Substitutions in a nanobody that targets a MarR-family transcriptional regulator

How does a small antibody domain hold a helical surface that is greasy in the middle and charged around the edges? The greasy part calls for side chains that exclude water, while the charged rim calls for partners of opposite charge. The target is a transcriptional regulator of the MarR family, a group of proteins that bind DNA, and the chain shown may be one domain of it. The binder is a nanobody, which meets its target mainly through three loops, CDR1, CDR2 and CDR3.

Target sequence: MAACACSSIRKAARAVTELYDGILKPSGLRVTQFALLHVLASAGSTTITRLGQILVIDRTTMTRNLKPLVNQGLITIEAGQDQRTRVVTLTPSGREALAKALPLWEKAQTRVVEGLGRQRWSTLLADLSAVMALARLE
Starting nanobody, the first reference: EVQLVESGGGQVETGGSLRLSCQASGSISSYPFLAWFRQRPGKEREFVATIESKGNDTTYGSSVKGRFTISRDNAKSTVYLQMNSLKPEDTAVYYCYALKLFQYSWGQGTQVTVSS

This is the structural model for those sequences.
């Protein structure tokens, strides 16, 4: 088993992503799309920059991920008050898609959280936060 | 985390009406996504209706659109579901749901039974 921190985290992320995508399949959403809609429903309309900060996704990747959701009519992107900002808004169809996916996402969430145990899950989240902070040190 | 308690369930004849209430333990004005879900016998929990924080945007599941109305009263910290023209297929446990960034709450549910 590799001791590399990067490899270990990437393997875990891929395995969990595949689990969530599998459970979410009846909704027609991948977990990355669900996360975008979830944040928009939770935070309301927001800029592409703010959305990327919340999800820890660079702008190029964010733009690529948003395009299919625009094409499906689940979100809109419009110029903000500052013509250089882009505001992302959840549509009624996007709200419906998110709502239909929520029970499936919670099934996946329950499998992971209860499978690991709530205390170990809480510790894991804290450790992941610490790793991200360490990655930012000069 | 907000606590949610549903009430107003019961037994009603086909074609009848019921009004469900969901009382929150704290302010719901900061919850931009409030919803009703239901779980029919032997089925997965399914979406019924959503309402955003200001009450302007509502969305309904196709099987209830035109018959059910979701509303909210932020001053009373209460979400409502008016259910009209009830059918036996509407028999389910109805759950209130509140979502705010990375925080969510479900109520315990209230039983609605529609007799034929």
């Amino acid at each position: 088993m590799a001791a590399c921190a990067c490899s270990s985290i990437r393997k875990a992320a891929r395995a969990v992503t595949e689990l969530y995508d599998g459970i979410l399949k009846p909704s027609g959403l991948r977990v990355t799309q669900f996360a975008l809609l979830h944040v928009l429903a939770s935070a309301g309309s927001t800029t592409i920059t703010r959305l990327g900060q919340i999800l820890v996704i660079d702008r190029t990747t964010m733009t690529r991920n948003l395009k299919p959701l625009v094409n499906q009519g689940l979100i809109t992107i419009e110029a903000g008050q500052d013509q250089r900002t882009r505001v992302v808004t959840l549509t009624p169809s996007g709200r419906e898609a998110l709502a239909k996916a929520l029970p499936l996402w919670e099934k996946a969430q329950t499998r992971v959280v209860e499978g690991l145990g709530r205390q170990r899950w809480s510790t894991l989240l804290a450790d992941l936060s610490a790793v991200m902070a360490l990655a930012r040190l000069e | 985390e907000v606590q949610l308690v549903e009430s107003g369930g019961g037994q009603v004849e086909t074609g009848g009406s019921l009004r469900l209430s969901c009382q929150a333990s704290g302010s719901i004005s900061s919850y931009p996504f409030l919803a009703w879900f239901r779980q029919r016998p032997g089925k997965e929990r399914e979406f019924v209706a959503t309402i955003e924080s200001k009450g302007n945007d509502t969305t309904y599941g196709s099987s209830v659109k035109g018959r059910f109305t979701i509303s909210r009263d932020n001053a009373k910290s209460t979400v409502y579901l008016q259910m009209n023209s009830l059918k036996p297929e509407d028999t389910a446990v109805y759950y209130c749901y509140a979502l705010k960034l990375f925080q969510y709450s479900w109520g315990q549910g209230t039983q609605v039974t529609v007799s034929s």

Residues are numbered sequentially along each chain. Every structure here, and every gain, loss or tie, is a computational estimate and not a laboratory measurement.

On the target, Ala41, Leu98, Ala99 and Leu102 form the greasy centre, with Ile54 close by. Arg95, Lys100 and Lys107 bring positive charge, and Glu96 and Glu106 bring negative charge. In the starting model, the binder's Phe33 (CDR1) covers the centre. Leu99, Leu101 and Phe102 (CDR3) reach towards the target's His38, Ser42 and Ile54. From the framework, Glu44 forms a salt bridge with the target's Lys107, and Trp106 hydrogen-bonds to its Glu106.

Each variant below is compared with the reference, meaning the best design so far. Before reading on from each substitution, try to guess its result.

1. This variant combines Phe33 to Ser in CDR1 with Leu101 to Ile in CDR3. Phe33 lies against the target's Ala41, Leu98, Ala99 and Leu102, while Leu101 rests on its Ser42. The pair is predicted to leave the binder's hold on the target looser than the reference's, so the reference stays. The model gives no trustworthy placement for either new residue. A likely reason is that serine, small and polar, cannot replace a large aromatic ring on a greasy surface, though the share due to Leu101 is unknown.

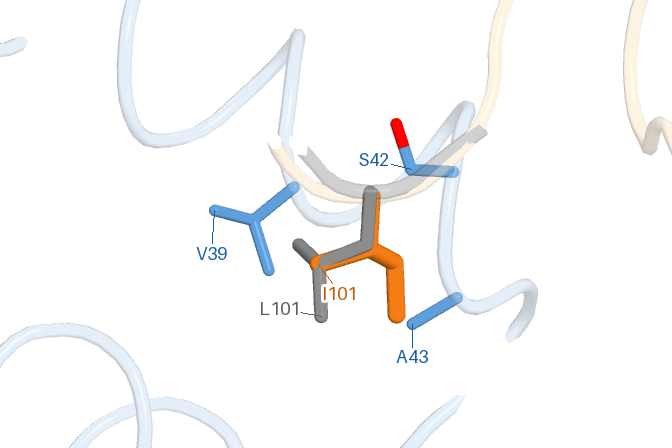
Leu101 to Ile near the target's Val39, Ser42 and Ala43, with the old side chain in gray, the new one in orange and target residues in blue. Dashes in these pictures mark polar contacts in a single prediction; the text follows the consensus of the predictions, so the two can differ.

2. Two CDR3 substitutions come together: Leu99 to Phe and Phe102 to Pro. Leu99 touches the target's His38, and Phe102 touches its Ile54. Our model estimates that the pair does not change binding appreciably, and the reference is kept. Phe99 now meets both His38 and Ser42, Pro102 has no lasting contact, and the binder's Pro32 gains the target's Ala41. Contacts won at one place may offset those lost at the other.

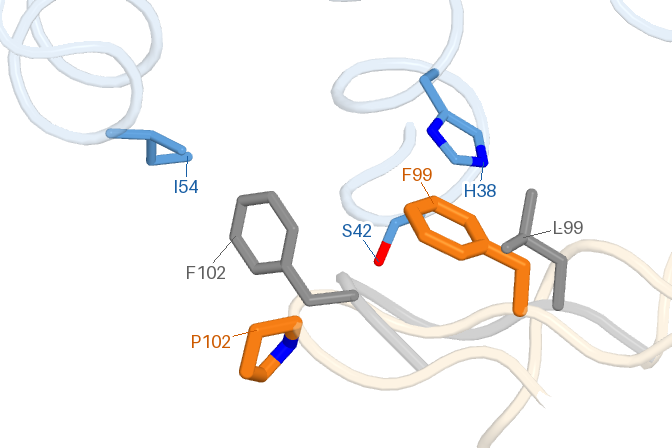
Leu99 to Phe and Phe102 to Pro, with the target's His38, Ser42 and Ile54.

3. In CDR2, Glu52 becomes Asp and Lys54 becomes Arg. Glu52 only grazes the target's Arg95, and Lys54 has no stable partner. With the reference as the point of comparison, the predicted binding outcome is a gain, and this variant becomes the new reference. Asp52 still only grazes Arg95 and Arg54 remains without a partner, but the backbone of the binder's Ile51 now hydrogen-bonds to Arg95. That bond may help, and Asp52 keeps a negative charge near the positive Arg95. The two substitutions cannot be credited separately.

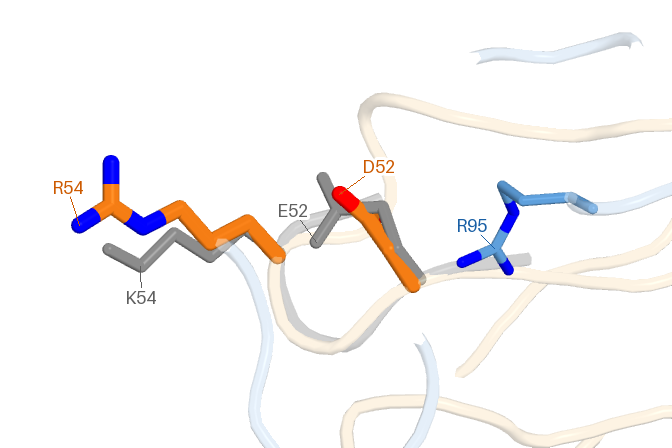
Glu52 to Asp and Lys54 to Arg, beside the target's Arg95.

4. Back in CDR3, Leu99 becomes Ile and Lys100 becomes Ser. Leu99 rests on the target's His38, and Lys100 comes only lightly near its Ser42. The combination seems to diminish predicted affinity, and the reference is unchanged. Ile99 keeps His38, Ser100 makes slight contact with the same residue, and the Ile51 backbone bond to Arg95 disappears. That missing bond is one candidate cause, but the contacts do not settle the matter.

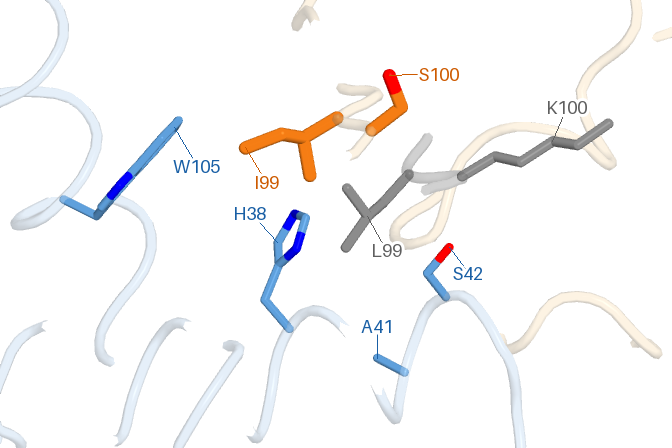
Leu99 to Ile and Lys100 to Ser, with the target's His38, Ala41, Ser42 and Trp105.

5. Here Phe33 to Ile in CDR1 is paired with Asp57 to Ser in CDR2. Phe33 covers the target's Ala41, Leu98 and Leu102, and Asp57 lightly touches its Pro92 and Arg95. Here's my read on the pair: probably a large loss in predicted affinity, so the reference stands. Neither new residue can be placed reliably. Isoleucine is greasy but lacks the broad, flat ring of phenylalanine, which may matter here; losing a negative charge near Arg95 could add to the damage.

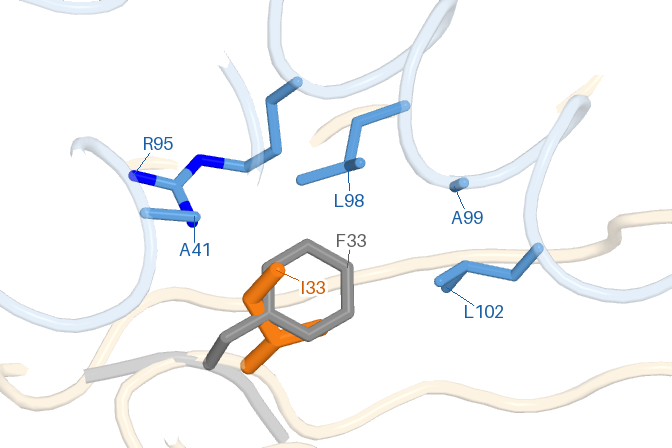
Phe33 to Ile, facing the target's Ala41, Arg95, Leu98, Ala99 and Leu102.

6. Leu99 to Trp and Leu101 to Gln are both in CDR3. Leu99 sits on the target's His38, and Leu101 lightly touches its Ser42 and Ala43. Together they are expected to leave the binder with a looser hold than the reference has, and the reference is retained. The modelled contacts of both new residues are too uncertain to interpret. Tryptophan may be too bulky for its spot, and glutamine puts a polar group where a greasy one was, but their effects are not separated.

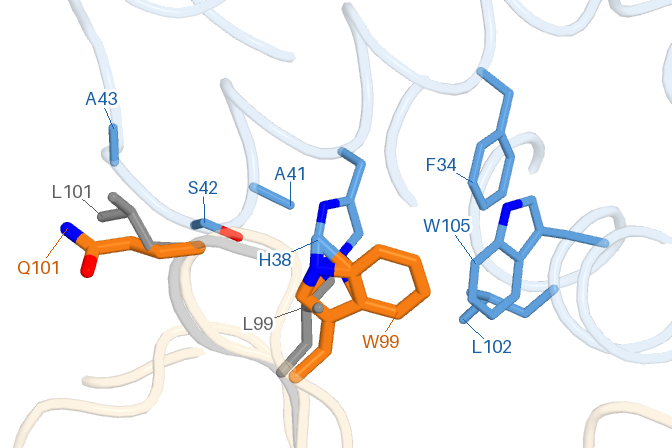
Leu99 to Trp and Leu101 to Gln, with the target's Phe34, His38, Ala41, Ser42, Ala43, Leu102 and Trp105.

7. A single substitution, Lys100 to Gln, changes a charged CDR3 residue that makes only light contact with the target's Ser42. Our model estimates that it leaves binding essentially unchanged, and the reference is kept. Gln100 makes the same light contact. Nearby, the binder's Leu99 gains the target's Ala41 and Ser42, and Leu101 forms a backbone-to-backbone hydrogen bond with Ser42. The tie suggests that the positive charge at position 100 contributes little.

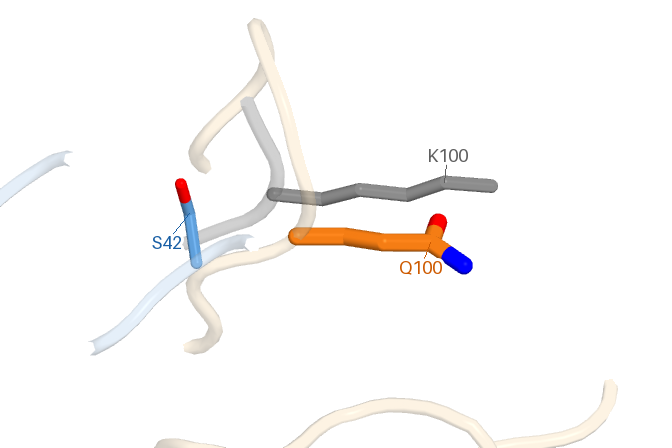
Lys100 to Gln, next to the target's Ser42.

8. Phe33 to Val in CDR1 is joined by Tyr104 to Val in CDR3. Phe33 covers the target's Ala41, Leu98 and Leu102, and Tyr104 lies on its Trp105. Measured against the reference, the predicted outcome is a severe loss, and the reference remains. The model cannot place either valine with confidence. Valine is much smaller than phenylalanine and has no ring, so it probably covers the greasy centre poorly. What the change at position 104 contributes cannot be told from this pair.

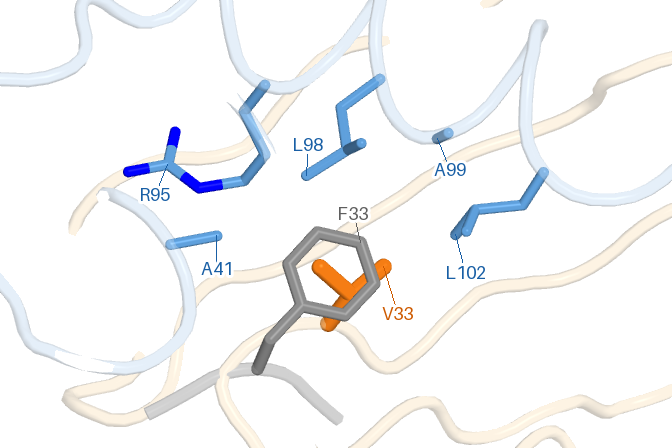
Phe33 to Val, facing the target's Ala41, Arg95, Leu98, Ala99 and Leu102.

9. Phe102 to Leu is tested alone in CDR3. Phe102 lies against the target's Val39 and Ile54. The substitution seems to leave predicted affinity intact, and the reference does not change. Leu102 meets the target's His38 and Val39, and its backbone hydrogen-bonds to Ser42. Elsewhere, the binder's Arg45 loses its salt bridge with the target's Glu106, and Ile51 loses its backbone bond to Arg95. Leucine is also greasy, which may be enough here, with gains and losses roughly cancelling.

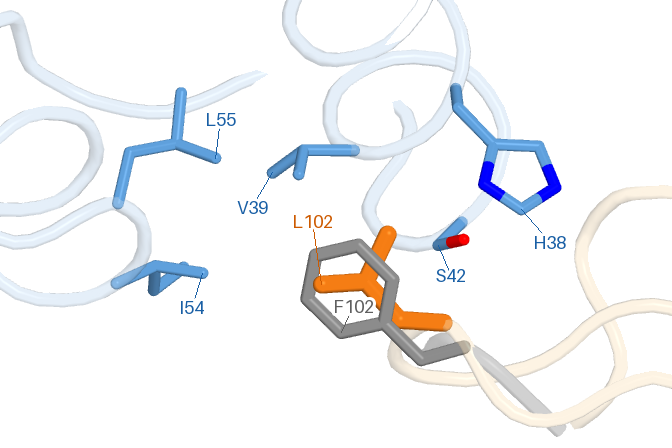
Phe102 to Leu, with the target's His38, Val39, Ser42, Ile54 and Leu55.

10. Phe33 to Leu in CDR1 comes with Ile51 to Trp in CDR2. Phe33 covers the target's Ala41, Leu98 and Leu102, and the backbone of Ile51 hydrogen-bonds to its Arg95. Here's my read: probably a large loss in predicted affinity, leaving the reference in place. No dependable contacts emerge for either new residue. Leucine supplies grease without an aromatic ring, and tryptophan is far bulkier than isoleucine; either could disturb the fit.

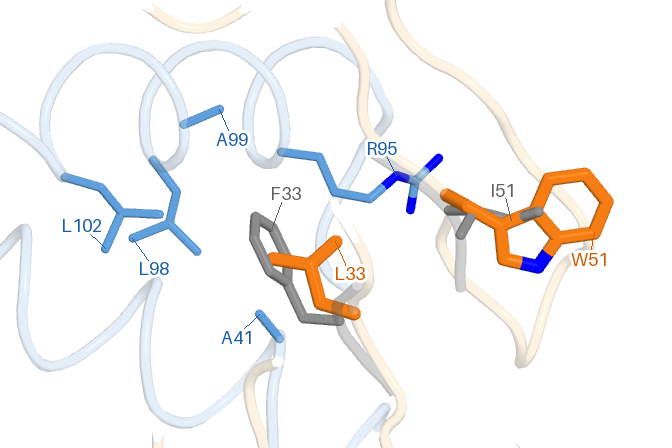
Phe33 to Leu in the variant that also carries Ile51 to Trp, with the target's Ala41, Arg95, Leu98, Ala99 and Leu102.

11. Asp52 to Leu revisits CDR2, where Asp52 grazes the target's Arg95. It is predicted to leave the binder's hold looser than the reference's, and the reference stays. Leu52 actually touches Arg95 more firmly. The binder's Thr59 gains a hydrogen bond to Arg95, and Tyr97 gains a hydrogen bond and packing with Glu106. Against that, Arg45 loses its salt bridge with Glu106, and Ile51 its backbone bond to Arg95. Leucine has no negative charge to offer Arg95, which may outweigh the added touch.

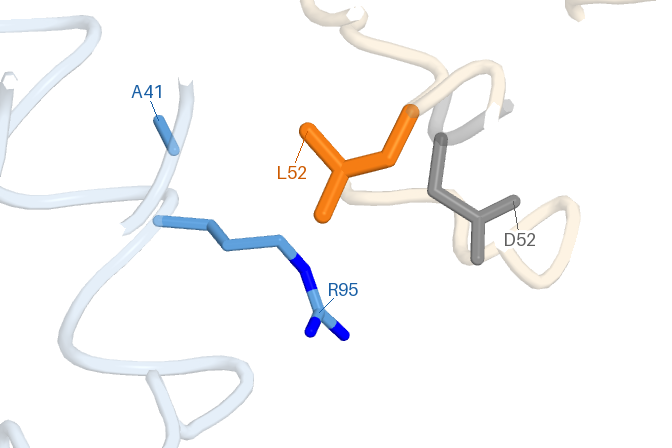
Asp52 to Leu, with the target's Ala41 and Arg95.

12. Leu99 to Asn is a single substitution in CDR3, at the residue that rests on the target's His38. Our model estimates that it sharply diminishes binding, and the reference is kept. The position of Asn99 is not resolved well enough to list contacts. Asparagine is polar and cannot supply the greasy surface of leucine, which is the likeliest reason.

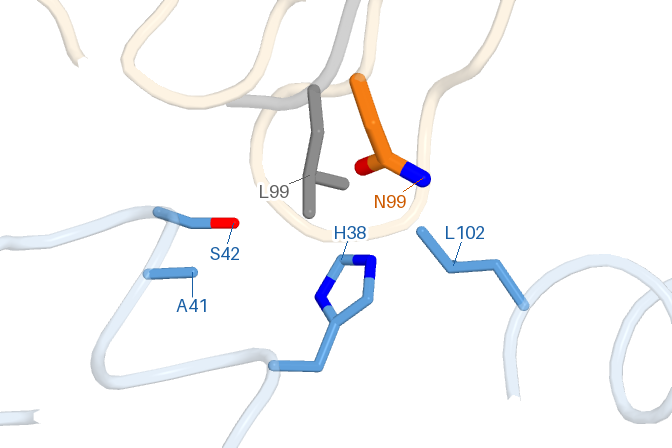
Leu99 to Asn, with the target's His38, Ala41, Ser42 and Leu102.

13. Thr50 to Gln in CDR2 is paired with Leu101 to Val in CDR3. Thr50 lightly touches the target's Arg95 and Ala99, and Leu101 does the same with its Ser42 and Ala43. Relative to the reference, the predicted outcome is a heavy loss, and the reference holds. Neither replacement has a readable placement. Glutamine is longer than threonine and valine shorter than leucine, so a poor fit at either site is possible, and the pair does not say which matters.

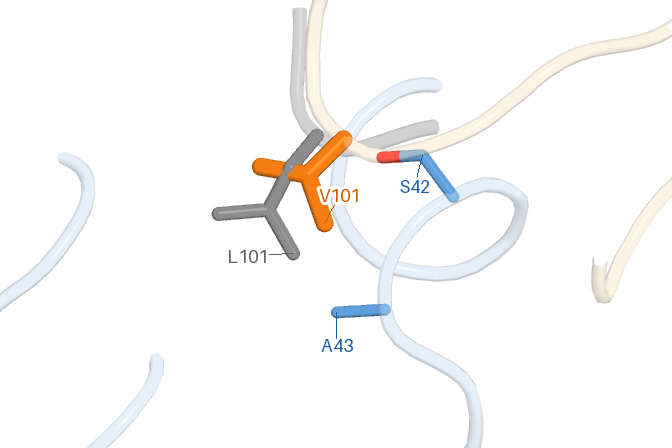
Leu101 to Val, near the target's Ser42 and Ala43.

14. Tyr104 to Gly removes a large aromatic side chain from CDR3, one that lies on the target's Trp105. The substitution seems to enhance predicted affinity, and this variant becomes the new reference. Gly104 has no lasting contact with the target, while the binder's Leu99 gains Ser42. The contacts explain little of this gain. Glycine is small and flexible, so the loop may simply settle more easily.

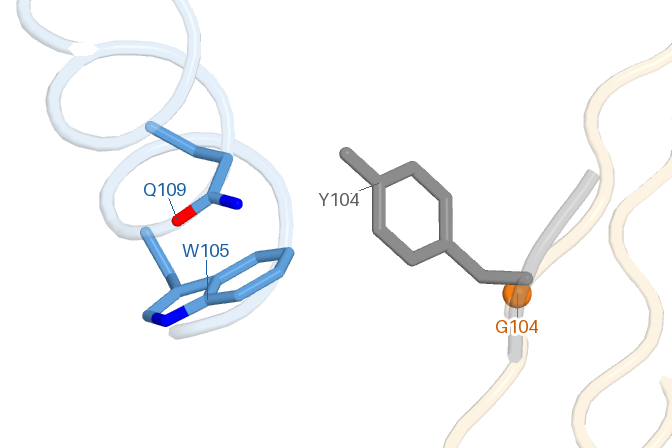
Tyr104 to Gly, with the target's Trp105 and Gln109.

15. Phe33 to Met is tested alone in CDR1. In the current reference, Phe33 covers the target's Ala41, Arg95, Leu98, Ala99 and Leu102. Here's my read on it: probably a loss in predicted affinity, so the reference is unchanged. Met33 makes only slight contact with Leu98 and Leu102. The binder's Phe102 gains the target's Ala35 but loses Ile54, and Leu99 loses Ser42. Methionine is greasy but has no ring, and it appears to cover less of the centre.

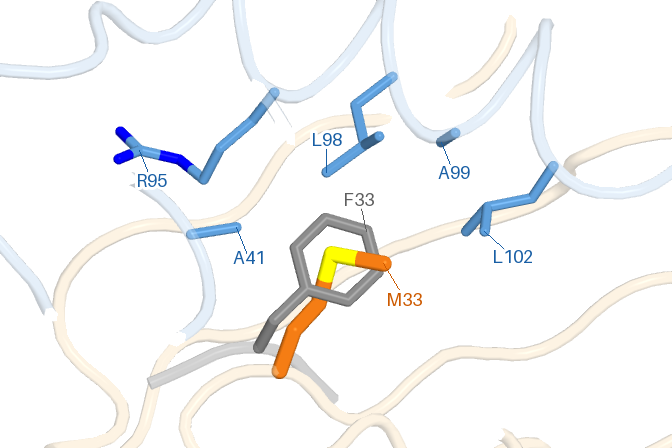
Phe33 to Met, tested alone on the reference that carries Gly104, with the target's Ala41, Arg95, Leu98, Ala99 and Leu102.

16. Pro32 to Leu in CDR1 accompanies Leu99 to Met in CDR3. Pro32 rests on the target's Ser42, and Leu99 on its His38, Ala41 and Ser42. The pair is predicted to leave the binder's hold tighter than the reference's, and it becomes the new reference. Leu32 touches the target's Ala43, and its backbone hydrogen-bonds to Arg95. Met99 keeps its earlier contacts and adds Leu98 and Leu102. The binder's Leu101 now reaches Val39 and Ile54, and the backbone of Phe102 bonds to His38, while Phe33 gives up Arg95. Long, greasy methionine may suit the centre, but the gain belongs to the pair.

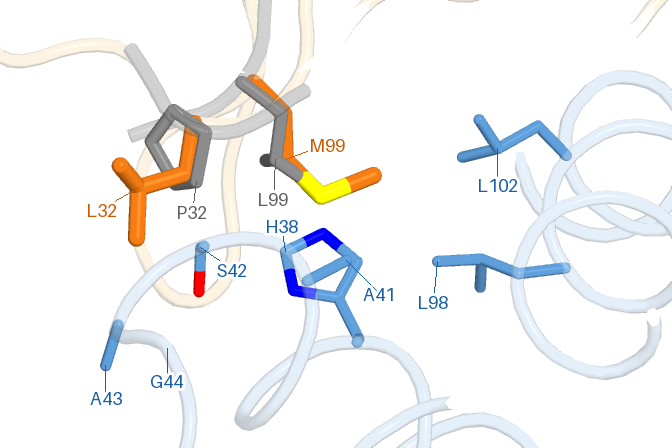
Pro32 to Leu and Leu99 to Met, with the target's His38, Ala41, Ser42, Ala43, Gly44, Leu98 and Leu102.

17. Phe33 to Leu is combined with Met99 to Leu, which restores the earlier residue at position 99. Phe33 covers the target's Ala41, Leu98, Ala99 and Leu102; Met99 touches His38, Ala41, Ser42, Leu98 and Leu102. Our model estimates that the pair greatly diminishes binding, and the reference stays. Neither leucine is placed reliably. Loss of the aromatic ring at position 33 is a plausible cause, although the change at 99 may contribute.

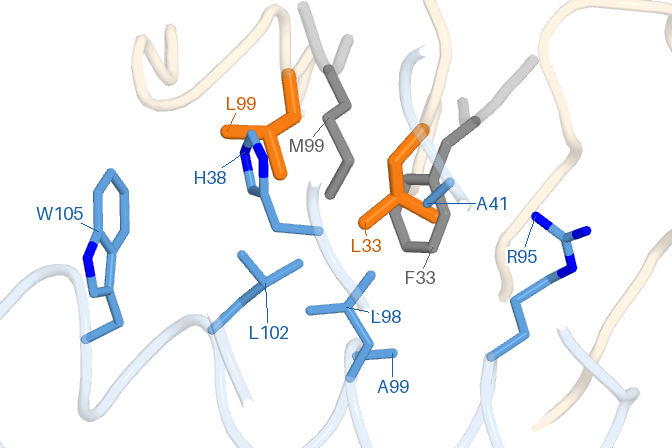
Phe33 to Leu and Met99 to Leu, with the target's His38, Ala41, Arg95, Leu98, Ala99, Leu102 and Trp105.

18. Phe33 to Met returns as a single substitution, now beside Leu32 and Met99. Phe33 again covers the target's Ala41, Leu98, Ala99 and Leu102. With the reference as the yardstick, the predicted outcome is a large loss, and the reference is kept. This time Met33 has no placement worth interpreting. As before, a flexible chain without a ring seems a poor stand-in for phenylalanine.

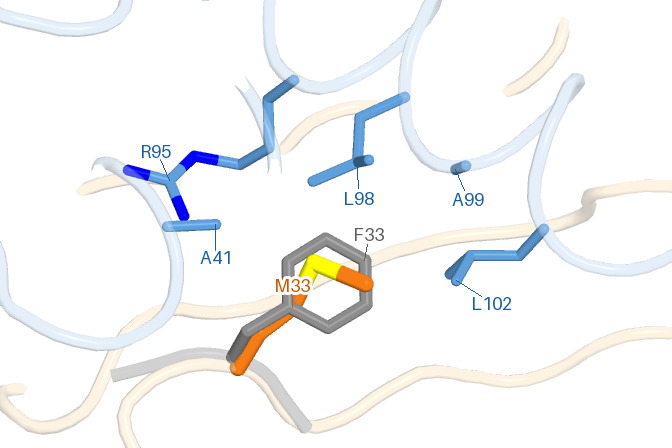
Phe33 to Met, tested beside Leu32 and Met99, with the target's Ala41, Arg95, Leu98, Ala99 and Leu102.

The best design overall is the variant that introduced Leu32 and Met99. It also carries Asp52, Arg54 and Gly104, and it is predicted to bind far better than the starting nanobody.

Best design: EVQLVESGGGQVETGGSLRLSCQASGSISSYLFLAWFRQRPGKEREFVATIDSRGNDTTYGSSVKGRFTISRDNAKSTVYLQMNSLKPEDTAVYYCYAMKLFQGSWGQGTQVTVSS

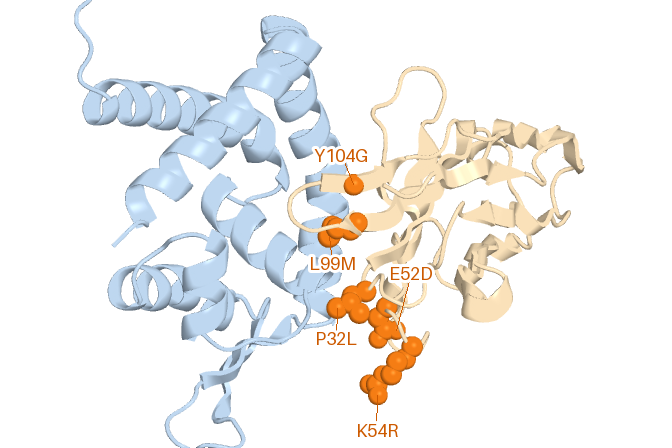
The whole complex, with the target in pale blue, the binder in pale orange and the side chains that differ from the start as orange spheres.

What this target wants from a binder

The predictions favor a large aromatic residue at binder position 33, set over the target's Ala41, Leu98, Ala99 and Leu102. Methionine loses there twice on its own, and every combination that replaces Phe33 loses too. Keep the phenylalanine.

Position 99 favors a greasy side chain. Asparagine alone is strongly disfavored. Methionine appears in a winning pair and phenylalanine in a neutral one, while isoleucine and tryptophan appear only in losing pairs, so their own effects remain uncertain. Position 101 is best left as leucine, since isoleucine, glutamine and valine all sit in losing pairs, though none was tested alone. Position 102 is more forgiving: leucine alone makes no real difference.

Near the target's Arg95, the predictions favor a negative charge at position 52, where aspartate does better than leucine. Arginine at 54 came with that aspartate and has no contact of its own to explain a benefit. Leucine at 32 is promising but was tested only alongside Met99.

At position 104, glycine is favored over tyrosine, a reminder that a visible contact is not always a useful one. Position 100 tolerates the loss of its charge to glutamine. Above all, avoid shrinking the aromatic residue at 33 or placing a polar one at 99.